# Side-chain substitutions in a minibinder against YjhB

A tryptophan, set in a β-strand beside a phenylalanine, was the most distinctive residue of the site examined on YjhB, a NUDIX-family ADP-ribose pyrophosphatase from Actinomycetes. The binder was an 83-residue miniprotein.

Target sequence: MPFPATTRVGAVSQPESYVDRLRALVGHDPIFMPSAGCAVLDQDGAGATRVLLQQRGEPGGPWGLPGGALELGETVAEAAVRETREETGLVVEPHGLLGVFSGARSHTYPNGDVVQAVVTMFVARVVSGTLAADGGETRALGWFALDGLPEPLFGPHVTMVETLVAGDRGVWD

Starting binder: MSDAIKAEPIRNGDVRQLRLEVLETGNEYVLTVNPDDDKEEAREAAEETIRDILEIDGVELSEEEIDAILDAYMELFEEPDDE

This is the structural model for those sequences.
């Protein structure tokens, strides 16, 4: 995945992300990747709860929750809000913790990079903005009732979504 | 029929997207158009996504209604200053 073009650094070339800089030093070796995201909820006209999901990658790819890696200098809440705005166009306010999900397993990406993600997932509400894709990796965005979720779900987010649907909050693994 | 789904093509800077609203549920969706994609493959993928959305929301459209949504999606491949 290329670095987003919206990152700015003075008058020089765009900076590498924290993870990119770390990879330049350690190659494909396993790293922890602190990440954060939002289960953004609203209500439909009938009062049913909906969650915002994002389809990424190839057409027909998996649906997941908005989120991404922390940058140095961010709290988990700040990263979750930033990533949600960048990916969905919505300004959101976290108002609860869904959970912390670490999985205790490494994941190897197609380029050979190995990570163990530690994800802080919030429950959030929309403050402002209009739903809009960022044009990059996003193929679709949608609001889905909790009893009518799309398939397939992004594998690493399945437990998070199941937690959400069960109504559980503040969980940890 | 045509009153079940509202489809709105949007061009906002470099981002081309089709906003869909399912009127019975109020659910909203966005599908992006990448003008560098192969048009036939993109149309097939968009059709699959639209049909999945309709099935999830319990909305039945005729093939003509689905084609009209896909035509709106495919119009976003065209450059605006020529049309």
């Amino acid at each position: 995945m290329p670095f987003p073009a919206t990152t700015r650094v003075g008058a020089v070339s765009q900076p590498e992300s924290y993870v990119d800089r770390l990879r330049a030093l350690v190659g494909h070796d396993p790293i922890f990747m602190p990440s954060a995201g939002c289960a953004v909820l609203d209500q439909d006209g009938a009062g049913a709860t909906r969650v915002l999901l994002q389809q990424r990658g190839e057409p027909g790819g998996p649906w997941g929750l908005p989120g991404g890696a922390l940058e140095l200098g961010e709290t988990v809440a700040e990263a979750a809000v930033r990533e949600t705005r960048e990916e969905t166009g919505l300004v959101v306010e976290p108002h609860g913790l869904l959970g912390v999900f670490s999985g205790a397993r490494s994941h190897t990406y197609p380029n050979g990079d190995v990570v163990q993600a530690v994800v802080t997932m919030f429950v959030a509400r929309v403050v402002s903005g209009t739903l809009a894709a960022d044009g990059g990796e996003t193929r679709a965005l949608g609001w889905f009732a909790l009893d009518g979720l799309p398939e397939p779900l992004f594998g690493p987010h399945v437990t998070m979504v199941e937690t959400l649907v069960a109504g559980d909050r503040g969980v940890w693994d | 029929m045509s009153d079940a789904i509202k489809a709105e093509p949007i061009r906002n800077g470099d981002v081309r997207q089709l906003r869909l609203e399912v009127l019975e549920t109020g659910n909203e969706y966005v599908l992006t158009v990448n003008p560098d994609d192969d048009k036939e493959e993109a149309r097939e993928a968009a059709e699959e996504t639209i049909r999945d959305i309709l099935e999830i929301d319990g909305v039945e459209l005729s093939e003509e209604e689905i084609d009209a949504i896909l035509d709106a999606y495919m119009e976003l491949f065209e450059e605006p200053d020529d049309e």

All structures were computer models, and every effect on binding was predicted from them rather than measured. At the start, the binder's third strand paired with the target's strand around Arg139 to Trp143, with its second strand and first helix touching nearby loops. Each candidate was compared with the parent, the best design up to that point.

(1) Substituting valine 30 to isoleucine, in the binder's third strand, had a positive predicted effect. Valine had packed against target Leu131 and made backbone hydrogen bonds with Leu141. Isoleucine kept these contacts and also packed against Ala132 and Leu141, so its extra carbon probably filled this hydrophobic patch better. Nearby, binder Asn27 replaced Glu28 in bonding to the target's Trp143 backbone. This candidate became the parent.

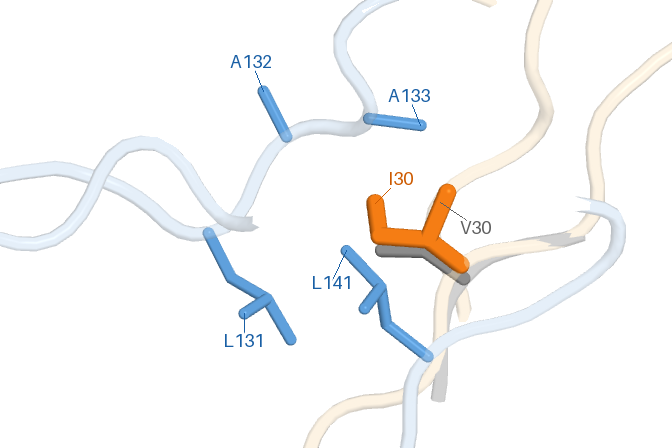
Valine 30 to isoleucine beside target Leu131, Ala132 and Leu141, with the old side chain gray, the new one orange and target residues blue. Dashes in these pictures mark polar contacts in a single prediction; the discussion ignores those that don't recur across predictions.

(2) Valine 15 to arginine, in the second strand, was predicted to be neutral. Valine had rested on target Asp134 and Gly135, whereas arginine touched Asp134 alone, forming no salt bridge despite their opposite charges. Binder Gln17 and Ile30 also lost their packing on target Ala132. The parent was retained.

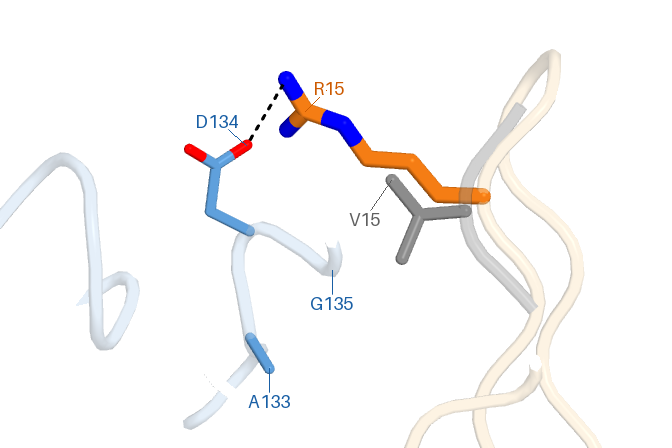
Valine 15 to arginine near target Ala133, Asp134 and Gly135.

(3) Alanine 42 to serine, in the first helix, made no appreciable predicted difference and was not kept. Alanine had no consistent target contact, and serine only grazed target Pro59, its hydroxyl finding no partner across the interface.

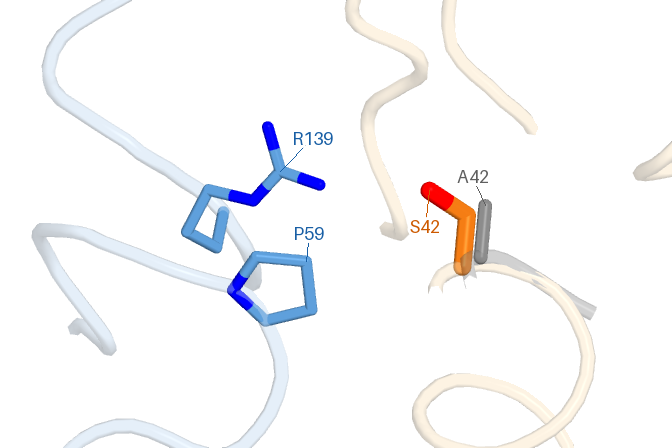
Alanine 42 to serine near target Pro59 and Arg139.

(4) Isoleucine 30 to aspartate was combined with aspartate 37 to asparagine, and the predicted effect was strongly negative. The candidate could not be placed reliably on the target. One substitution put a charge where isoleucine had met target Leu131, Ala132 and Leu141; the other neutralized the loop residue that had formed a salt bridge with target Arg139. Either could have been responsible.

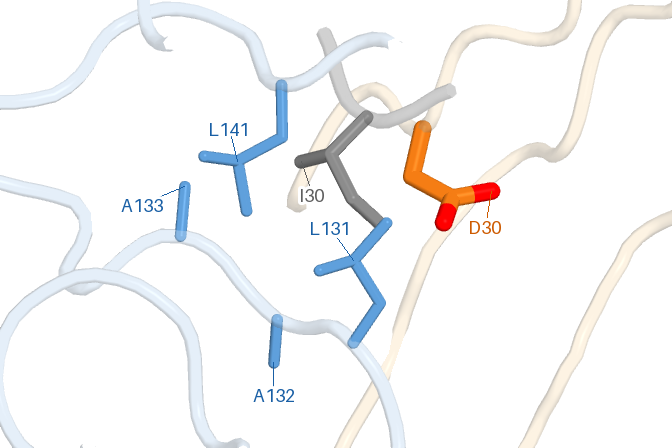
Isoleucine 30 to aspartate beside target Leu131, Ala132 and Leu141.

(5) For asparagine 27 to tryptophan with glutamate 28 to lysine, both in the third strand, the predicted effect was also strongly negative. No dependable binding mode emerged. Asn27 had hydrogen-bonded to target Arg50 and the Trp143 backbone, which a bulky indole was unlikely to reproduce. Glu28 had only brushed the target, but its charge reversal may have contributed.

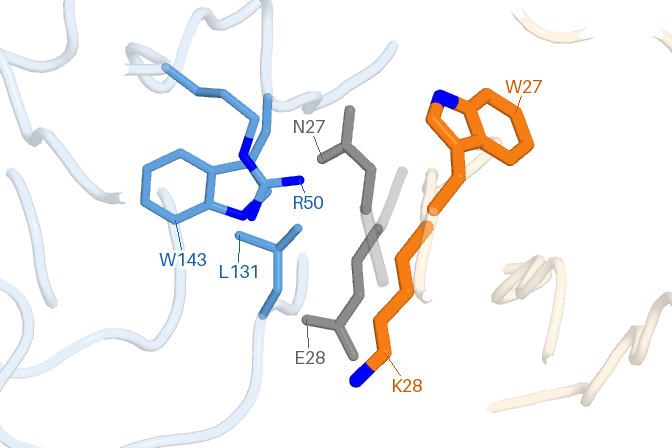
Asparagine 27 to tryptophan and glutamate 28 to lysine, laid onto the parent's pose near target Arg50, Leu131 and Trp143.

(6) Threonine 25 to tyrosine, in a loop, together with alanine 45 to glycine, in the first helix, gave a positive predicted effect. Tyrosine, like threonine, only skimmed the target's Gly45 and Arg50. At binder position 45, packing on target Pro59 gave way to faint contact with Pro59 and Gly60, while binder Thr49 gained a hydrogen bond to target Gln55. Removing the methyl group may have let the helix settle differently, but neither substitution was tested alone. Both were carried forward.

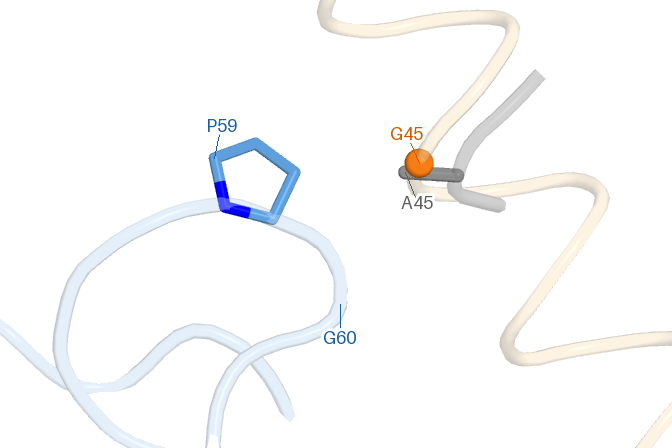
Alanine 45 to glycine beside target Pro59 and Gly60.

(7) Tyrosine 25 to tryptophan plus isoleucine 30 to arginine produced a large negative predicted effect. The model found no convincing complex. Tyr25 had been peripheral, whereas Ile30 had packed on target Leu131 and Leu141. As in candidate 4, a charge on that hydrophobic patch was a plausible cause, although the accompanying substitution could not be excluded.

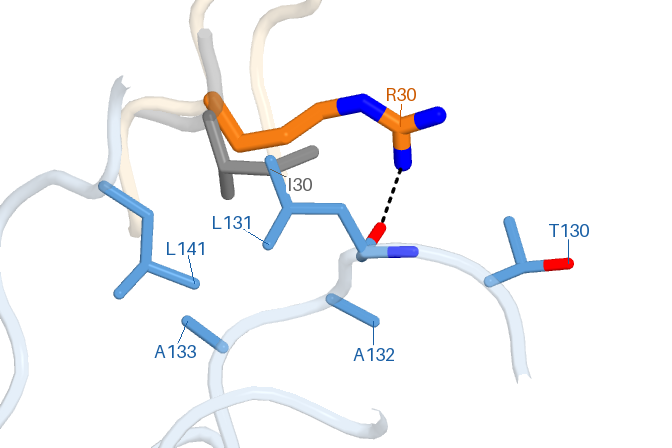
Isoleucine 30 to arginine beside target Leu131, Ala132 and Leu141.

(8) The predicted effect of asparagine 27 to arginine alone was strongly negative. Arginine formed a salt bridge with target Asp44 but gave up the hydrogen bonds to Arg50 and the Trp143 backbone. Binder Tyr29 bonded to that backbone instead, and Thr49 lost its bond to target Gln55. Consistent with candidate 5, the position appeared to suit a compact, neutral amide better than a large side chain, especially a positive one beside Arg50.

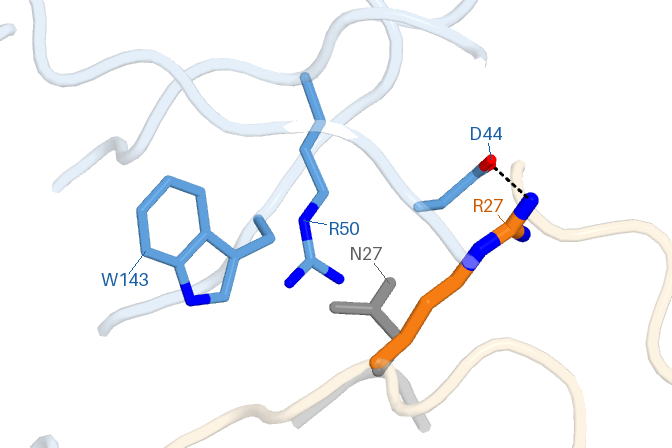
Asparagine 27 to arginine among target Asp44, Arg50 and Trp143.

(9) Aspartate 37 to leucine with isoleucine 56 to tyrosine had a strongly negative predicted effect, leaving the binder's position uncertain. Leucine could not maintain the salt bridge to target Arg139. Tyrosine may also have been too large for the spot where Ile56, on the first helix, had packed against target Phe144, Gly148 and Pro150. Their contributions were not separated.

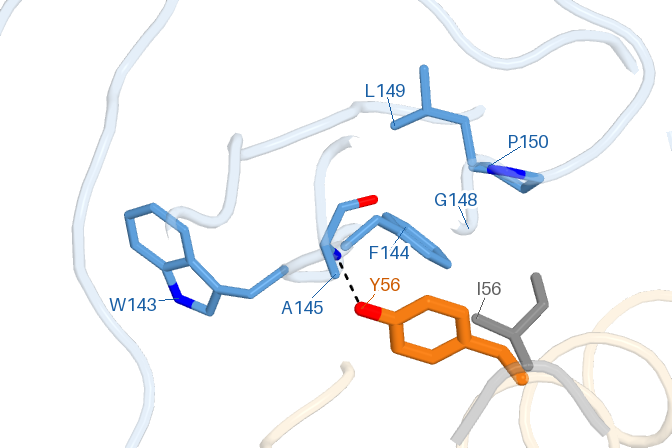
Isoleucine 56 to tyrosine near target Phe144, Gly148 and Pro150.

(10) With alanine 42 to glycine, the predicted effect was negligible, and the parent stood. Alanine's marginal contact with target Pro59 disappeared. Together with the serine result, this suggested that position 42 contributed little to the interface.

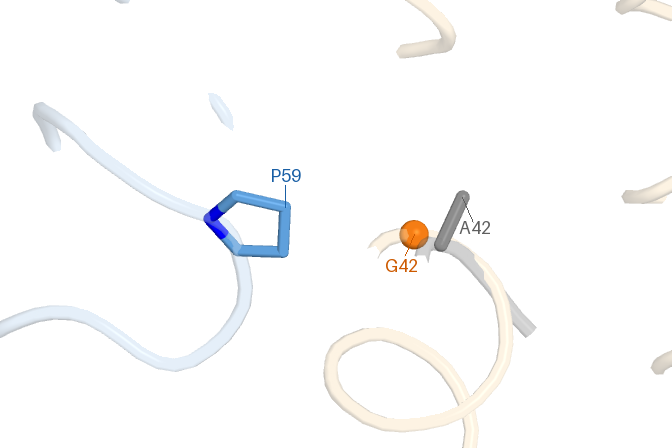
Alanine 42 to glycine near target Pro59.

(11) Isoleucine 56 to glutamate carried a large negative predicted effect. Glutamate still touched target Gly148 but no longer packed on Phe144 or Pro150, whose nonpolar rings presumably offered nothing to a carboxylate. The hydrogen bond to the target's Trp143 backbone again passed from binder Asn27 to Tyr29.

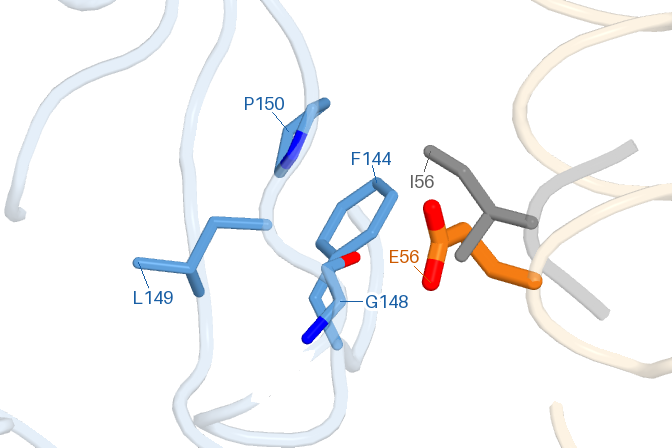
Isoleucine 56 to glutamate near target Phe144, Gly148 and Pro150.

(12) Valine 15 to isoleucine and glutamate 28 to aspartate together had a negative predicted effect. Isoleucine kept valine's contact with target Asp134 but not Gly135. The shorter aspartate only brushed target Leu131, on which glutamate had packed, and neighboring binder Asn27 lost its bond to the Trp143 backbone. Because position 15 had tolerated arginine, shortening residue 28 seemed the likelier cause, though this was not isolated.

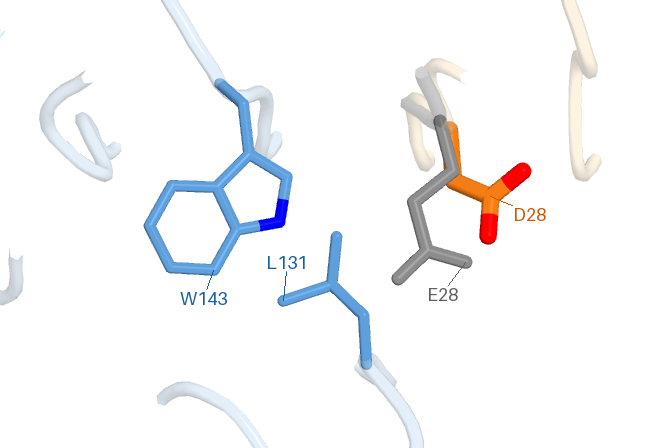
Glutamate 28 to aspartate near target Leu131 and Trp143.

(13) For threonine 32 to alanine, in the third strand, the predicted effect was positive. Threonine's hydroxyl had hydrogen-bonded to the backbone of target Thr138 and Arg139. Alanine gave this up but preserved the backbone pairing with Arg139, and both it and binder Asn34 now packed against that arginine. The smaller side chain may have allowed a closer fit that outweighed the lost polar contacts. This candidate became the parent.

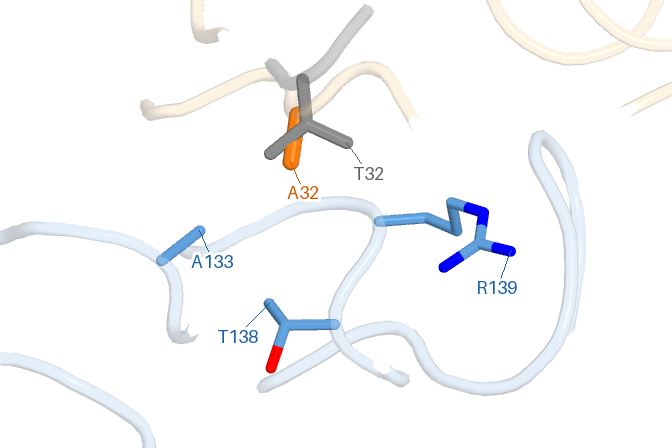
Threonine 32 to alanine near target Ala133, Thr138 and Arg139.

(14) Isoleucine 56 to alanine was strongly negative in its predicted effect. Alanine reached target Phe144 but not Pro150. Binder Asn27 lost its bond to the target's Trp143 backbone, and Asn34 its packing on Arg139. Nonpolar character alone thus seemed insufficient at position 56, which apparently also needed enough bulk to span the rings of Phe144 and Pro150.

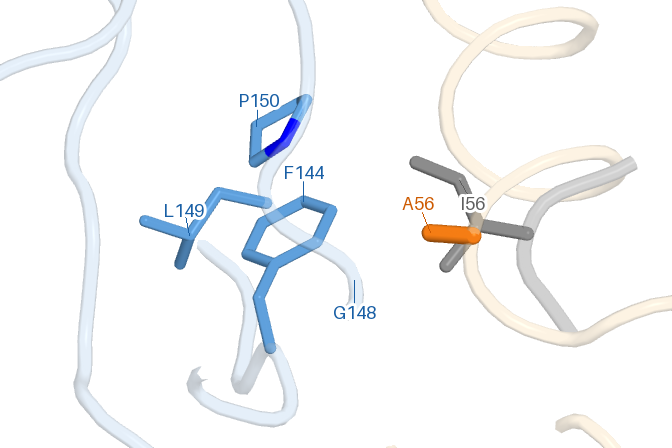
Isoleucine 56 to alanine near target Phe144, Gly148 and Pro150.

(15) Glutamate 79 to aspartate, in the binder's C-terminal loop, had no evident predicted effect and was not adopted. The charge was conserved, and neither side chain made lasting contact with the target.

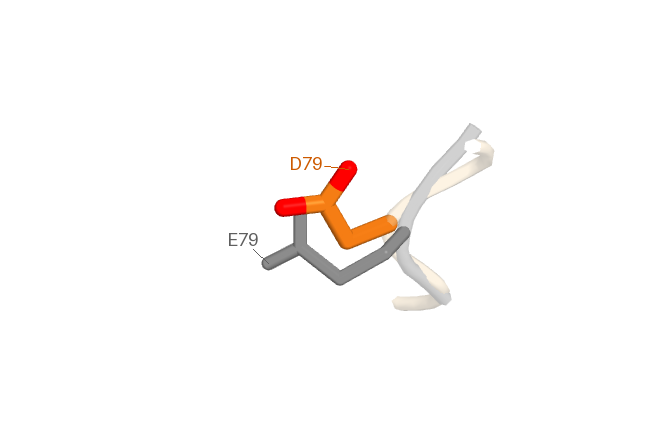
Glutamate 79 to aspartate, with no target residue close enough to be drawn.

(16) Aspartate 52 to glutamate, in the first helix, was neutral by prediction. Aspartate had just reached target Glu151; the longer glutamate packed on Pro150 and hydrogen-bonded to the Glu151 backbone. The added contacts did not explain the lack of a gain, and the parent remained.

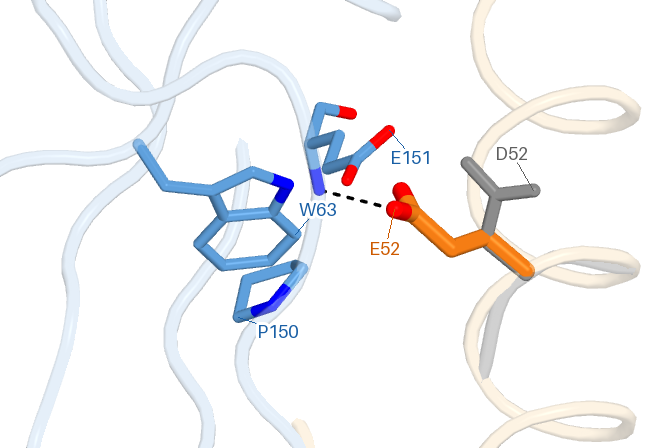
Aspartate 52 to glutamate near target Trp63, Pro150 and Glu151.

(17) Valine 15 to arginine, this time with glutamine 17 to methionine, left predicted binding essentially unchanged. Arginine packed along target Ala132 to Asp134, where valine had made only light contact with the loop. Methionine traded glutamine's hydrogen bond to the Ala133 backbone for packing on Ala132. Binder Ala32 gained contact with target Ala133, and Asn34 with Gly135. This loop appeared to accept different arrangements about equally, and neither substitution was kept.

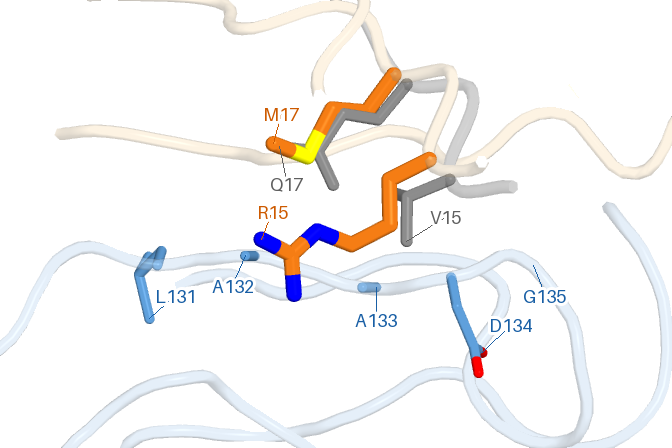
Valine 15 to arginine and glutamine 17 to methionine along target Leu131 to Gly135.

(18) Tyrosine 29 to proline with alanine 42 to isoleucine had a strongly negative predicted effect. No trustworthy arrangement of the complex was obtained. Proline removed the ring that had lain on target Gly142 and Phe144 and, lacking a backbone NH, probably disturbed the third strand. Position 42 had been tested only with small residues, so crowding of target Pro59 by isoleucine also remained possible.

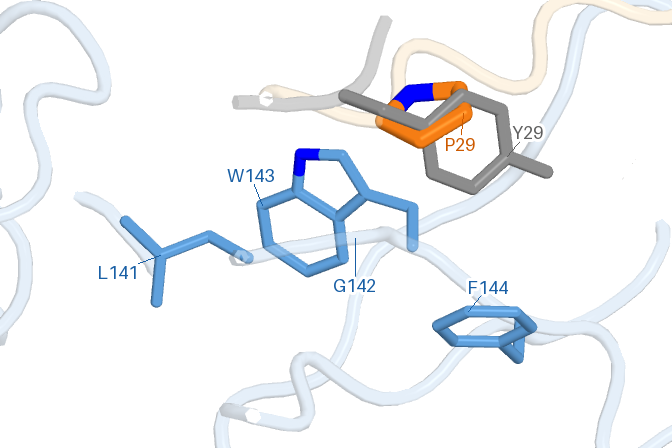
Tyrosine 29 to proline near target Gly142, Trp143 and Phe144.

The best design was candidate 13, which carried threonine 25 to tyrosine, valine 30 to isoleucine, threonine 32 to alanine and alanine 45 to glycine. Its interface was modelled with confidence, and the predicted effect relative to the starting binder was large and positive.

Final binder: MSDAIKAEPIRNGDVRQLRLEVLEYGNEYILAVNPDDDKEEAREGAEETIRDILEIDGVELSEEEIDAILDAYMELFEEPDDE

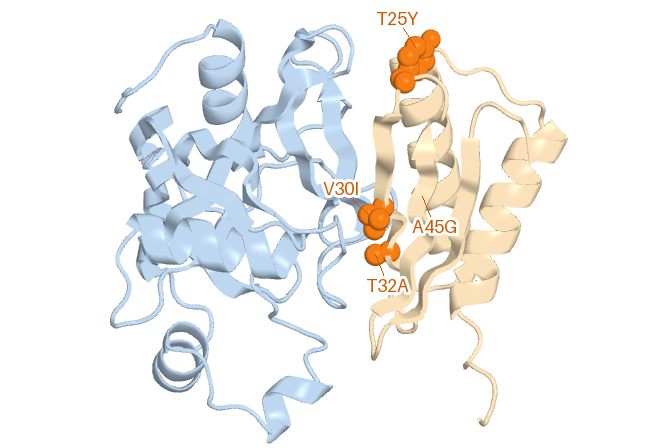
The whole final complex, with the target pale blue, the binder pale orange and side chains that differ from the start as orange spheres.

Overall, the predictions favored a binder strand paired with the target's backbone at Arg139 and Leu141. Along it, they favored a compact amide at binder position 27 for target Arg50 and the Trp143 backbone, isoleucine at 30 against Leu131 and Leu141, and a small alanine at 32 beside Arg139. On the helix, position 56 called for a medium-sized hydrophobic side chain spanning target Phe144 and Pro150. Binder Glu28 on target Leu131, Tyr29 on Gly142 and Phe144, Asp37 opposite Arg139, and the Tyr25 and Gly45 pair also belonged to the favored design, but were varied only in combinations.

The predictions argued most directly against arginine at binder position 27 and glutamate or alanine at 56. Paired substitutions further cautioned against charge at 30, bulky aromatics at 27 or 56, proline at 29 and loss of the acid at 37. Positions 15, 17, 42, 52 and 79 each tolerated some change without predicted gain, and added contacts alone did not ensure better predicted binding.